# Fitting a nanobody to a sulfur carrier's exposed strand

An exposed strand poses a double chemical problem: its backbone offers hydrogen bonds that demand precise alignment, while the greasy side chains around it favor shelter from water. This site, on the molybdopterin synthase sulfur carrier subunit from Desulfurococcaceae, adds charged residues and a glycine-rich tail.

Target sequence: MMITVELLGVLRGRLGRDSIVKDVSGGMKLKELLKNLREEVPELKEAIEEDGSVTSSYVVFINGVDYYLLNGENYVLKDGDKVTLVPISHGG

Starting nanobody: QVQLVESGGGLVQAGGSLRLSCGASGTVSRIYLMGWYRQASGKQRELVASIRLLVPPEYADSVKGRFTISRDNAKNTVYLQMNSLKPEDTAVYYCKALIFSGDFLVPYWGQGTQVTVSS

Structure prediction before any mutation:
């Protein structure tokens, strides 16, 4: 299934792209995706902890909805999901 | 430009109650989060309570069951009801908001209101 990770602000500038597209197994949780992305893309360490959780400098939206409303890091990804990493300007 | 203004602080005896208010004014876009932090003398600022839209409030363990955060979206105002106050609750209480600005969330802070709890 295809997941789009949308990059905003400083991450967009550093990586020179608006998004990362991942083809992942059905039933994958958000935390697993983020952990794998951190390992593949070192610039994401400012947003993603080693265990796949999100740092205090970012908030996460899934299809425009605060992921806290969707079971947070335990959200089960669906085909076509957009995951947006929104930076906080001062790093929380 | 956004300003946060706190009110409701003061001196109270242990076991008493206070209600803090914080209003956001200015060019206020979509507010993601409003909350309260406190800073006791010589300590770092710590979370007391915060509230996001449609989400149960978050509380520091030290205030659970005693403090209640609420929000009036029509007035862009957040409240902190503080009951069963203890001397260790003495601090400057700061209002915080995270407000969207384009692709970012921007934190805003109030100037703080002193809460003093006498034994």

All structures and outcomes here come from computation, with nothing measured in the lab. Numbering runs sequentially along each chain, without an antibody scheme.

Initially, the binder's CDR3 lies along target residues Val86 to Ser89, CDR1 covers target Val59 and Phe61, and CDR2 meets helical target residues Tyr68 and Leu69. Each trial modifies the best design so far and is compared with it.

## CDR3 and the target's tail

Trial 1. Do L53T and P107L tend to improve or spoil binding? Prediction: they improve it.

Binder Pro107 rests against target Ile88. Leucine, which has the backbone NH that proline lacks, forms backbone hydrogen bonds with target Ser89 and Gly91 and touches His90. Binder Tyr108 now reaches Gly91 too, while Thr53 in CDR2 only grazes target Leu69. Longer strand pairing plausibly helps, though neither mutation is tested alone. Both carry forward.

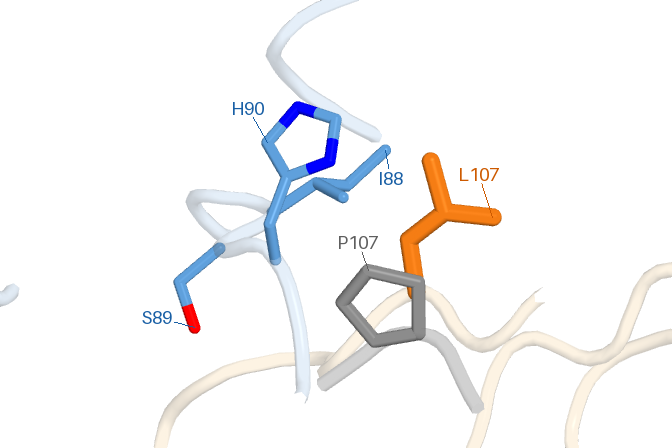
P107L beside target Ile88, Ser89 and His90, with the old side chain gray, the new one orange and target residues blue. Throughout, dashed lines are the polar contacts of just the one model drawn; the text counts only contacts that most of the models share.

Trial 2. Do R52K and L107Y bring about stronger binding? Prediction: no, it roughly matches the best design so far.

Lysine preserves arginine's salt bridge to target Asp66 but loses contact with Tyr68. Binder Tyr107 keeps the backbone bonds and adds contact with target Ile88 and Ser89. Neither mutation is kept.

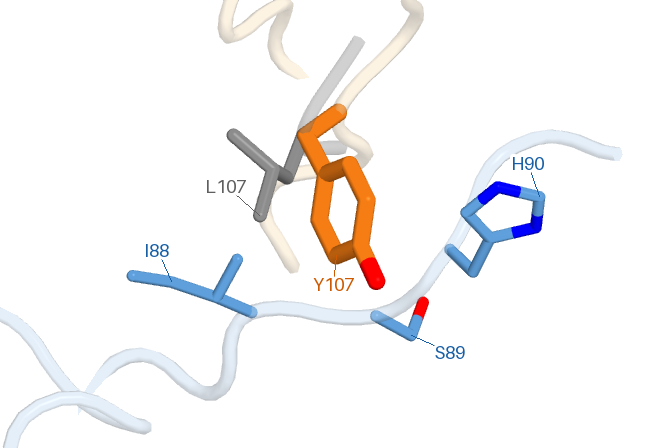
L107Y beside target Ile88, Ser89 and His90.

Trial 3. Is binding diminished with L54V, F100Y and Y108N? Prediction: yes, diminished.

Binder positions 54 and 100 still touch target Leu69 and Phe61, respectively, but the smaller Asn108 loses tyrosine's contact with target Gly91. That loss may contribute, and the set is dropped.

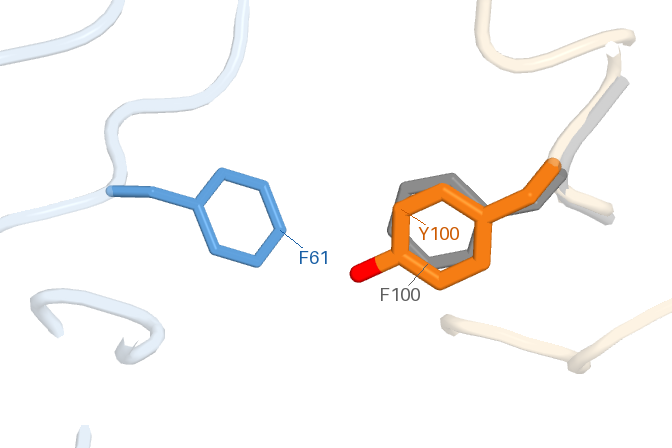
F100Y beside target Phe61.

## The patch around target Val59 and Phe61

Trial 4. Suppose Y32N, T53V and L105Q were present. Would the binder be poorer? Prediction: yes, far poorer.

Binder Tyr32 covers target Val59 and Phe61 and hydrogen-bonds to Asp66. Leu105 nestles against target Val59, Val86 and Ile88, its backbone pairing with Pro87 and Ser89. Polar amides probably suit this greasy patch badly, but the variant cannot be placed reliably, so its contacts are unknown. It is discarded.

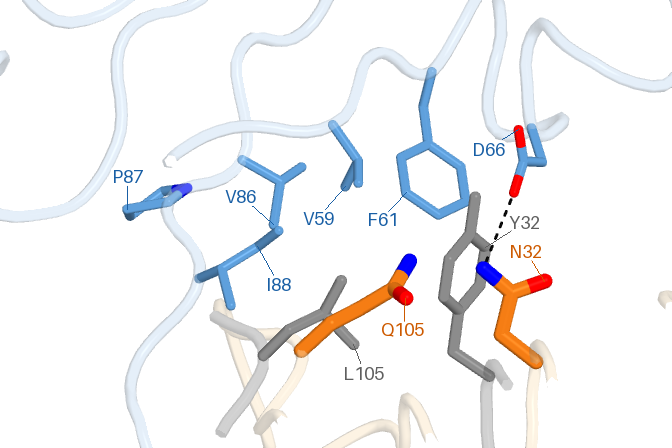
L105Q and Y32N near target Val59, Phe61, Asp66 and Val86.

Trial 5. Do Y32K, L54N and F104I improve or spoil binding? Prediction: they spoil it severely.

Lysine puts a charge where the binder's Tyr32 ring covers hydrophobic surface, asparagine makes the contact with target Leu69 polar, and isoleucine replaces the ring beside target Pro87 and Ser89. Any could matter. No dependable complex emerges, and none is retained.

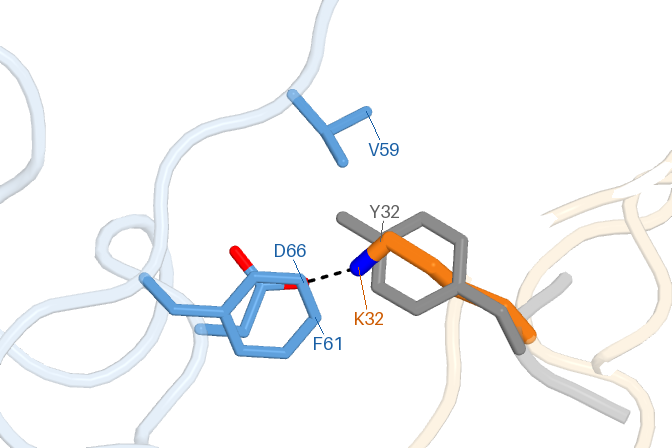
Y32K near target Val59, Phe61 and Asp66.

Trial 6. Do R52F, L105F and L107F strengthen binding? Prediction: no, it weakens sharply.

Phe52 cannot form a salt bridge with target Asp66, and rings replacing the binder's strand-pairing leucines may crowd the interface. With the binding geometry uncertain, these remain guesses. The set is rejected.

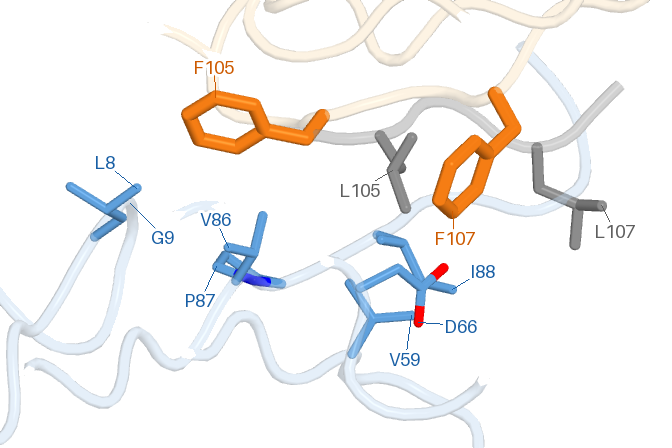
L105F and L107F near target Val59, Val86, Pro87 and Ile88.

Trial 7. Is binding diminished with F100V and L105D? Prediction: yes, greatly.

Valine shortens the binder's reach toward target Phe61, while aspartate brings a charge to the hydrophobic seat of Leu105. Stripping water from that carboxylate would probably be costly. The variant finds no convincing placement and is dropped.

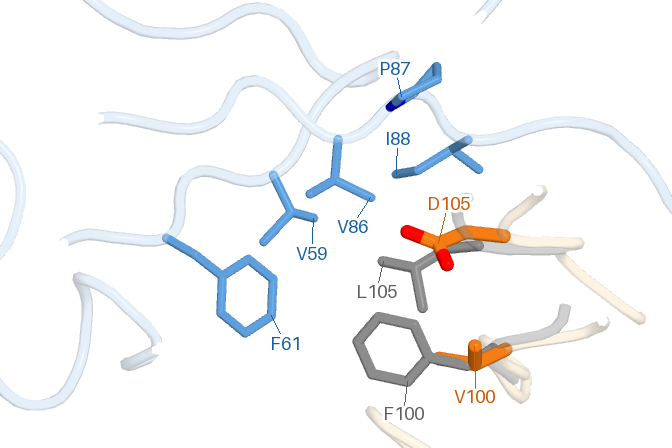
L105D and F100V, laid onto the earlier design's pose, near target Val59, Phe61 and Val86.

## CDR2 and the flanks of the strand

Trial 8. Suppose R52S, T53W, D103T and V106L were present. Would the binder be poorer? Prediction: yes, much poorer.

The binder loses the charge that pairs with target Asp66, gains bulk near Leu69, and changes its residues beside target Leu8 and the tail. Without a trustworthy complex, the cause stays unresolved. Nothing carries forward.

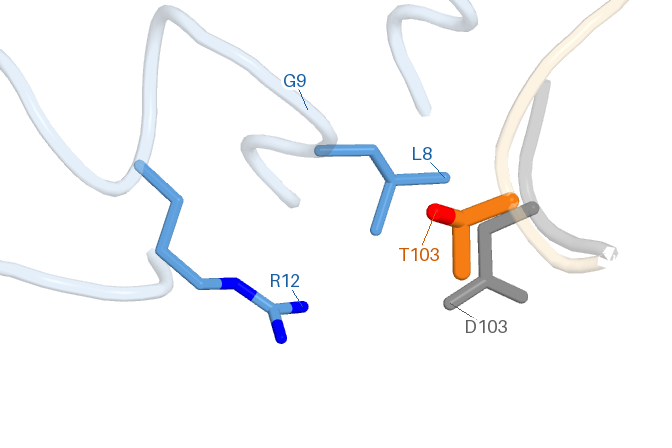
D103T near target Leu8, Gly9 and Arg12.

Trial 9. Do L98I and L107H improve or spoil binding? Prediction: they spoil it badly.

Binder Leu98 leans on target Ile88, and isoleucine branches closer to the backbone, possibly disturbing that fit. Histidine puts a polar ring beside target His90. No reliable arrangement results, and both are dropped.

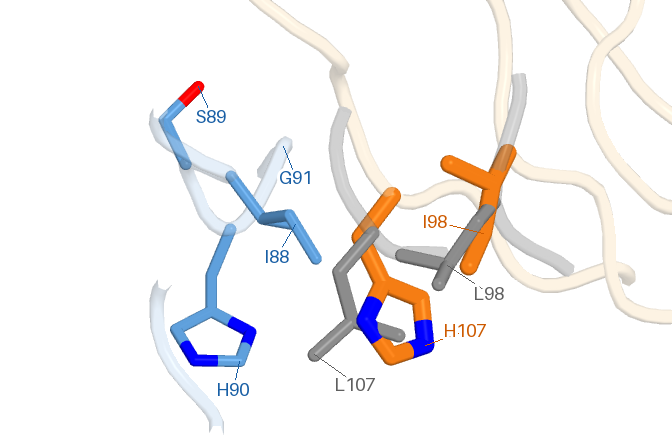
L107H and L98I near target Ile88 and His90.

Trial 10. Do L33D and V106H bring about stronger binding? Prediction: no, it weakens.

Binder position 33 makes no lasting target contact either way. His106 presses on target Ser89, which valine only brushes, but binder Leu107 and Tyr108 lose their hold on target Gly91. A loosened tail may explain the decline. Neither mutation stays.

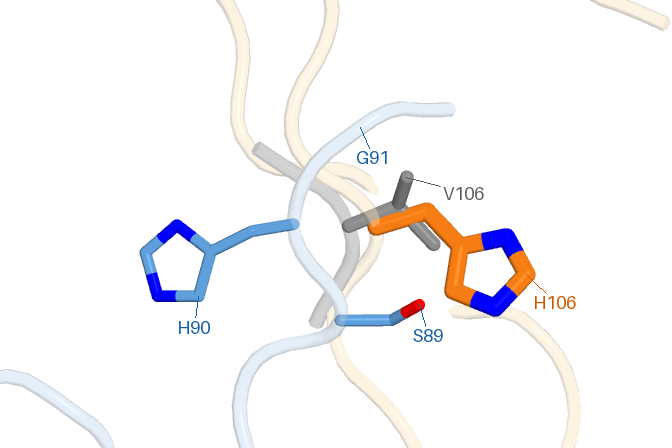
V106H beside target Ser89, His90 and Gly91.

Trial 11. Is binding diminished with R52I, T53Y and Y108N? Prediction: yes, it is reduced.

Binder Ile52 gives up the salt bridge to target Asp66 and the contact with Tyr68. Tyr53, despite its size, still only skims target Leu69, and Asn108 again lets go of Gly91. The set is discarded.

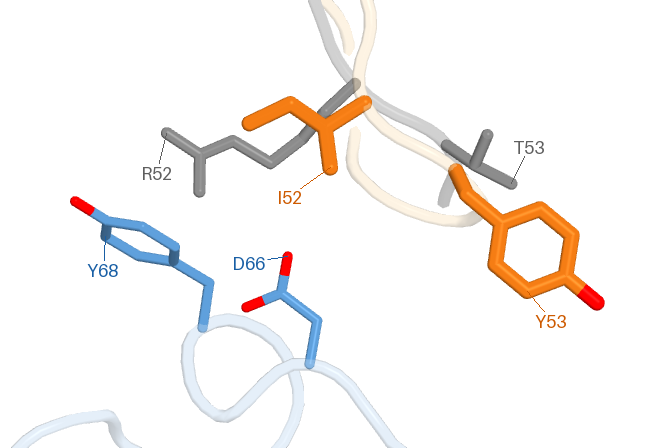
R52I and T53Y near target Asp66 and Tyr68.

Trial 12. Suppose R52I and V55T were present. Would the binder be poorer? Prediction: yes, poorer.

Binder Ile52 touches target Asp66 but cannot balance its charge. Thr55 keeps valine's contact with target Leu69, yet both positions lose Tyr68. CDR2 appears to need its charge, its hold on the helix, or both. The pair is dropped.

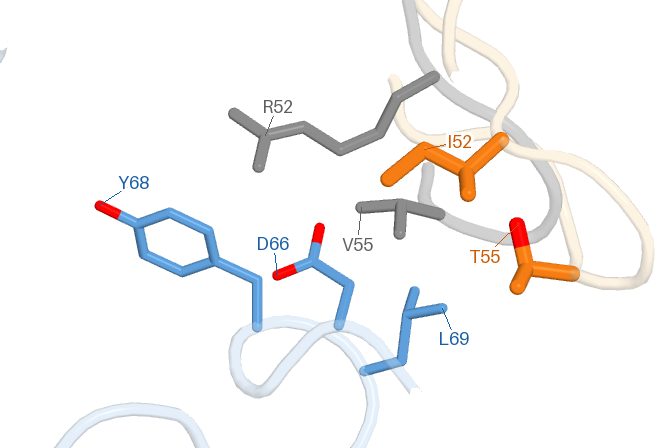
R52I and V55T near target Asp66, Tyr68 and Leu69.

## The CDR3 turn and its neighbors

Trial 13. Do S101G, F104D and L107H improve or spoil binding? Prediction: they seem to do neither.

Binder position 101 stays off the target. Asp104 retains phenylalanine's contact with target Pro87 and hydrogen-bonds to Ser89, while binder Asp103 shifts from target Leu8 to a backbone bond with Gly9. His107 preserves strand pairing and adds target Ile88, casting suspicion on L98I in trial 9, although the accompanying mutations differ. The set is not adopted.

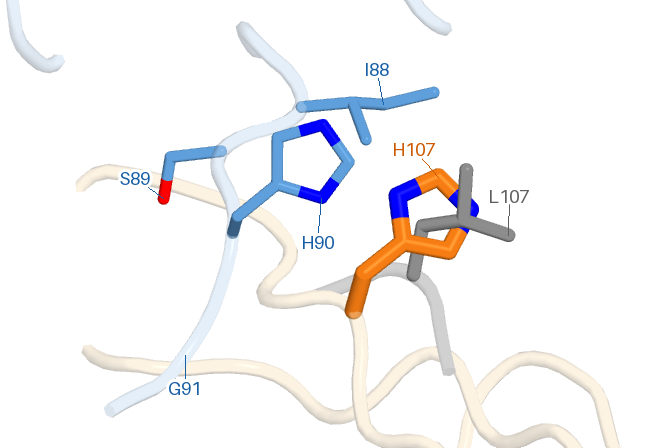
L107H beside target Ile88, Ser89, His90 and Gly91.

Trial 14. Do Y32F, R52Q and F100S strengthen binding? Prediction: no, it weakens drastically.

The binder loses the hydroxyl and the positive charge facing target Asp66, along with a ring against Phe61. These losses may compound, but the complex is too uncertain to tell. All are rejected.

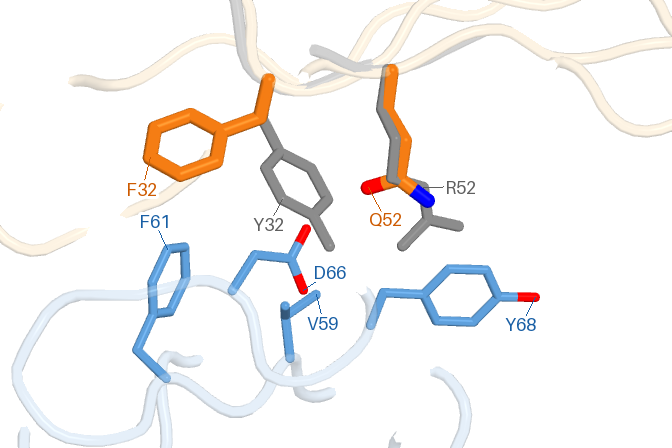
R52Q and Y32F, laid onto the earlier design's pose, near target Phe61, Asp66 and Tyr68.

Trial 15. Is binding diminished with E58D, F100M and L107F? Prediction: yes, severely.

Binder Glu58 only brushes target Tyr68, methionine replaces the ring against Phe61, and phenylalanine enters the paired strand. No credible complex forms. Since tyrosine fits at 107, bulk alone seems an inadequate explanation. The set is dropped.

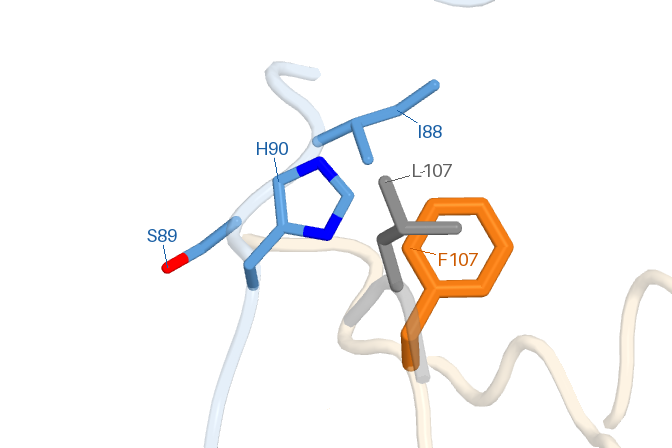
L107F near target Ile88, Ser89 and His90.

Trial 16. Suppose R52K and D103E were present. Would the binder be poorer? Prediction: no, about as good as before.

Both charges are conserved. Binder Lys52 maintains the contacts with target Asp66 and Tyr68, and Glu103 still touches target Leu8. Neither is adopted.

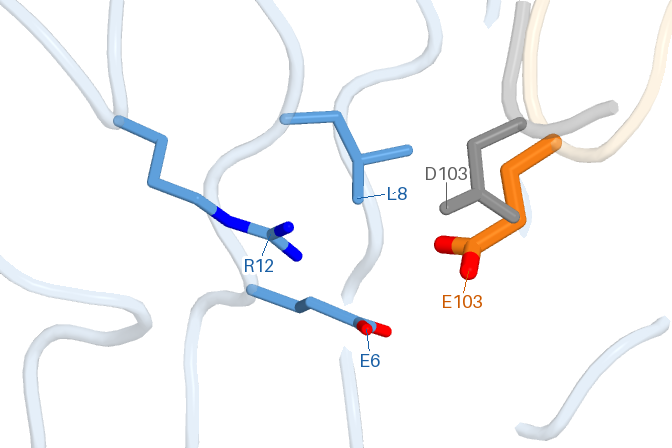
D103E near target Glu6, Leu8 and Arg12.

Trial 17. Do E58A, F100I, F104Y and L107Y improve or spoil binding? Prediction: apparently neither.

Binder Ala58 and Ile100 lose touch with target Tyr68 and Phe61. Tyr104 trades contact with target Ser89 for Gly9 and a hydrogen bond to the Val10 backbone, while Tyr107 adds Ile88 and Ser89. Gains may offset losses, and the ring at 100 looks dispensable in this combination. The design stays unchanged.

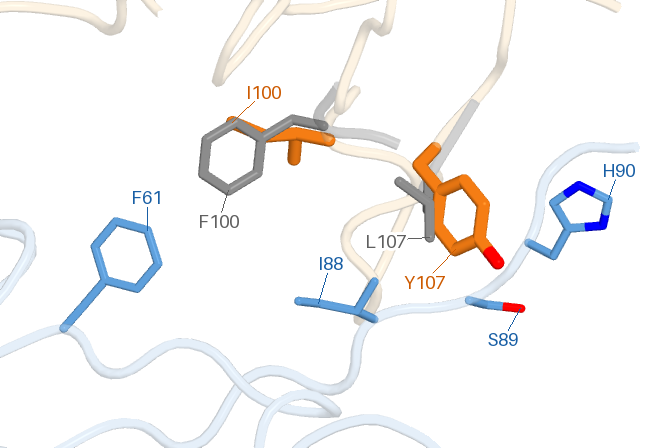
L107Y and F100I near target Phe61, Ile88, Ser89 and His90.

Trial 18. Do T53S, S101G, F104D and V106I bring about stronger binding? Prediction: yes, much stronger.

Binder Asp104 again hydrogen-bonds to target Ser89, and Asp103 exchanges target Leu8 for the Gly9 backbone. Ser53 and Gly101 make no lasting contact, and Ile106, like valine, only grazes the tail. Trial 13 gains the same bonds without improving, so retaining Leu107 or adding Ser53 or Ile106 presumably matters; the contacts do not say which. All four mutations carry forward.

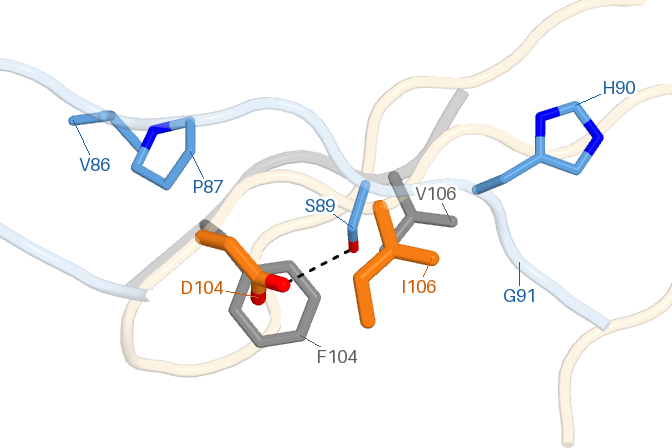
F104D and V106I beside target Pro87, Ser89, His90 and Gly91.

Trial 19. Is binding diminished with R30E, R52K and G102P? Prediction: no, it is enhanced.

Binder Lys52 keeps arginine's partners, target Asp66 and Tyr68. Positions 30 and 102 stay off the target, and Leu105 loses contact with target Ile88. Proline might stiffen the turn, but the contacts do not explain the gain. All three are kept.

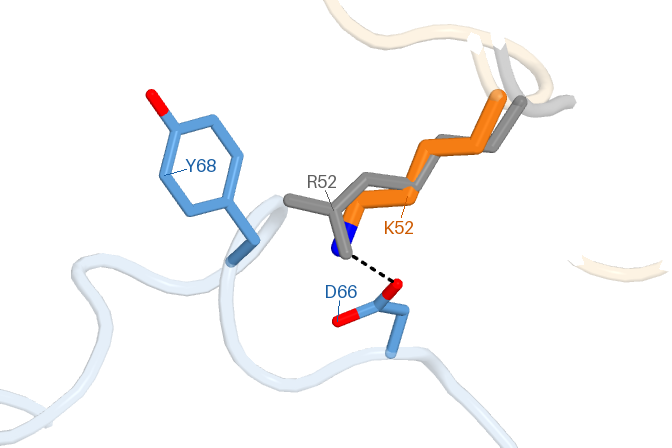
R52K beside target Asp66 and Tyr68.

## What this target wants

The best design combines trials 1, 18 and 19. Its interface is modelled confidently, and it is predicted to bind far better than the starting nanobody.

Final sequence: QVQLVESGGGLVQAGGSLRLSCGASGTVSEIYLMGWYRQASGKQRELVASIKSLVPPEYADSVKGRFTISRDNAKNTVYLQMNSLKPEDTAVYYCKALIFGPDDLILYWGQGTQVTVSS

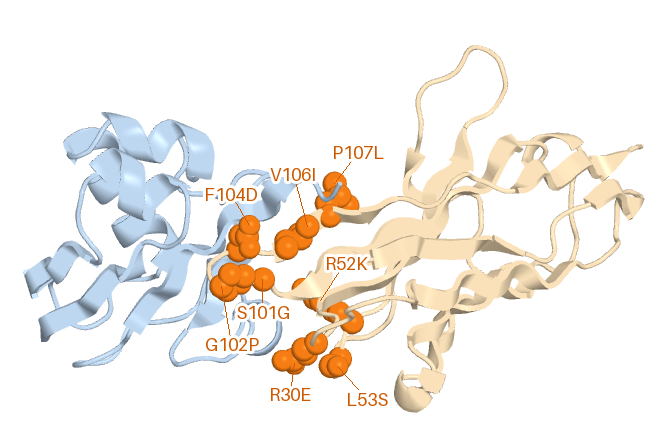
The final complex, with the target pale blue, the binder pale orange and side chains that differ from the start as orange spheres.

The predictions favor a CDR3 whose backbone pairs with target Pro87, Ser89 and Gly91 through Leu105 and Leu107. Tyrosine or histidine can also maintain pairing at 107. Around that strand, they favor binder Tyr32 and Leu105 over the Val59 patch, Leu98 against Ile88, Phe100 against Phe61, and Tyr108 at Gly91.

In CDR2, they favor lysine or arginine at 52 opposite target Asp66, with hydrophobic Leu54 and Val55 on the helix. In the final turn, binder Asp103 bonds to target Gly9 and forms a salt bridge with Arg12, while Asp104 hydrogen-bonds to Ser89.

Although the mutations are only tested in groups, the predictions argue against replacing Tyr32 or Leu105, removing the positive charge at 52, or loosening the hold on the target's tail.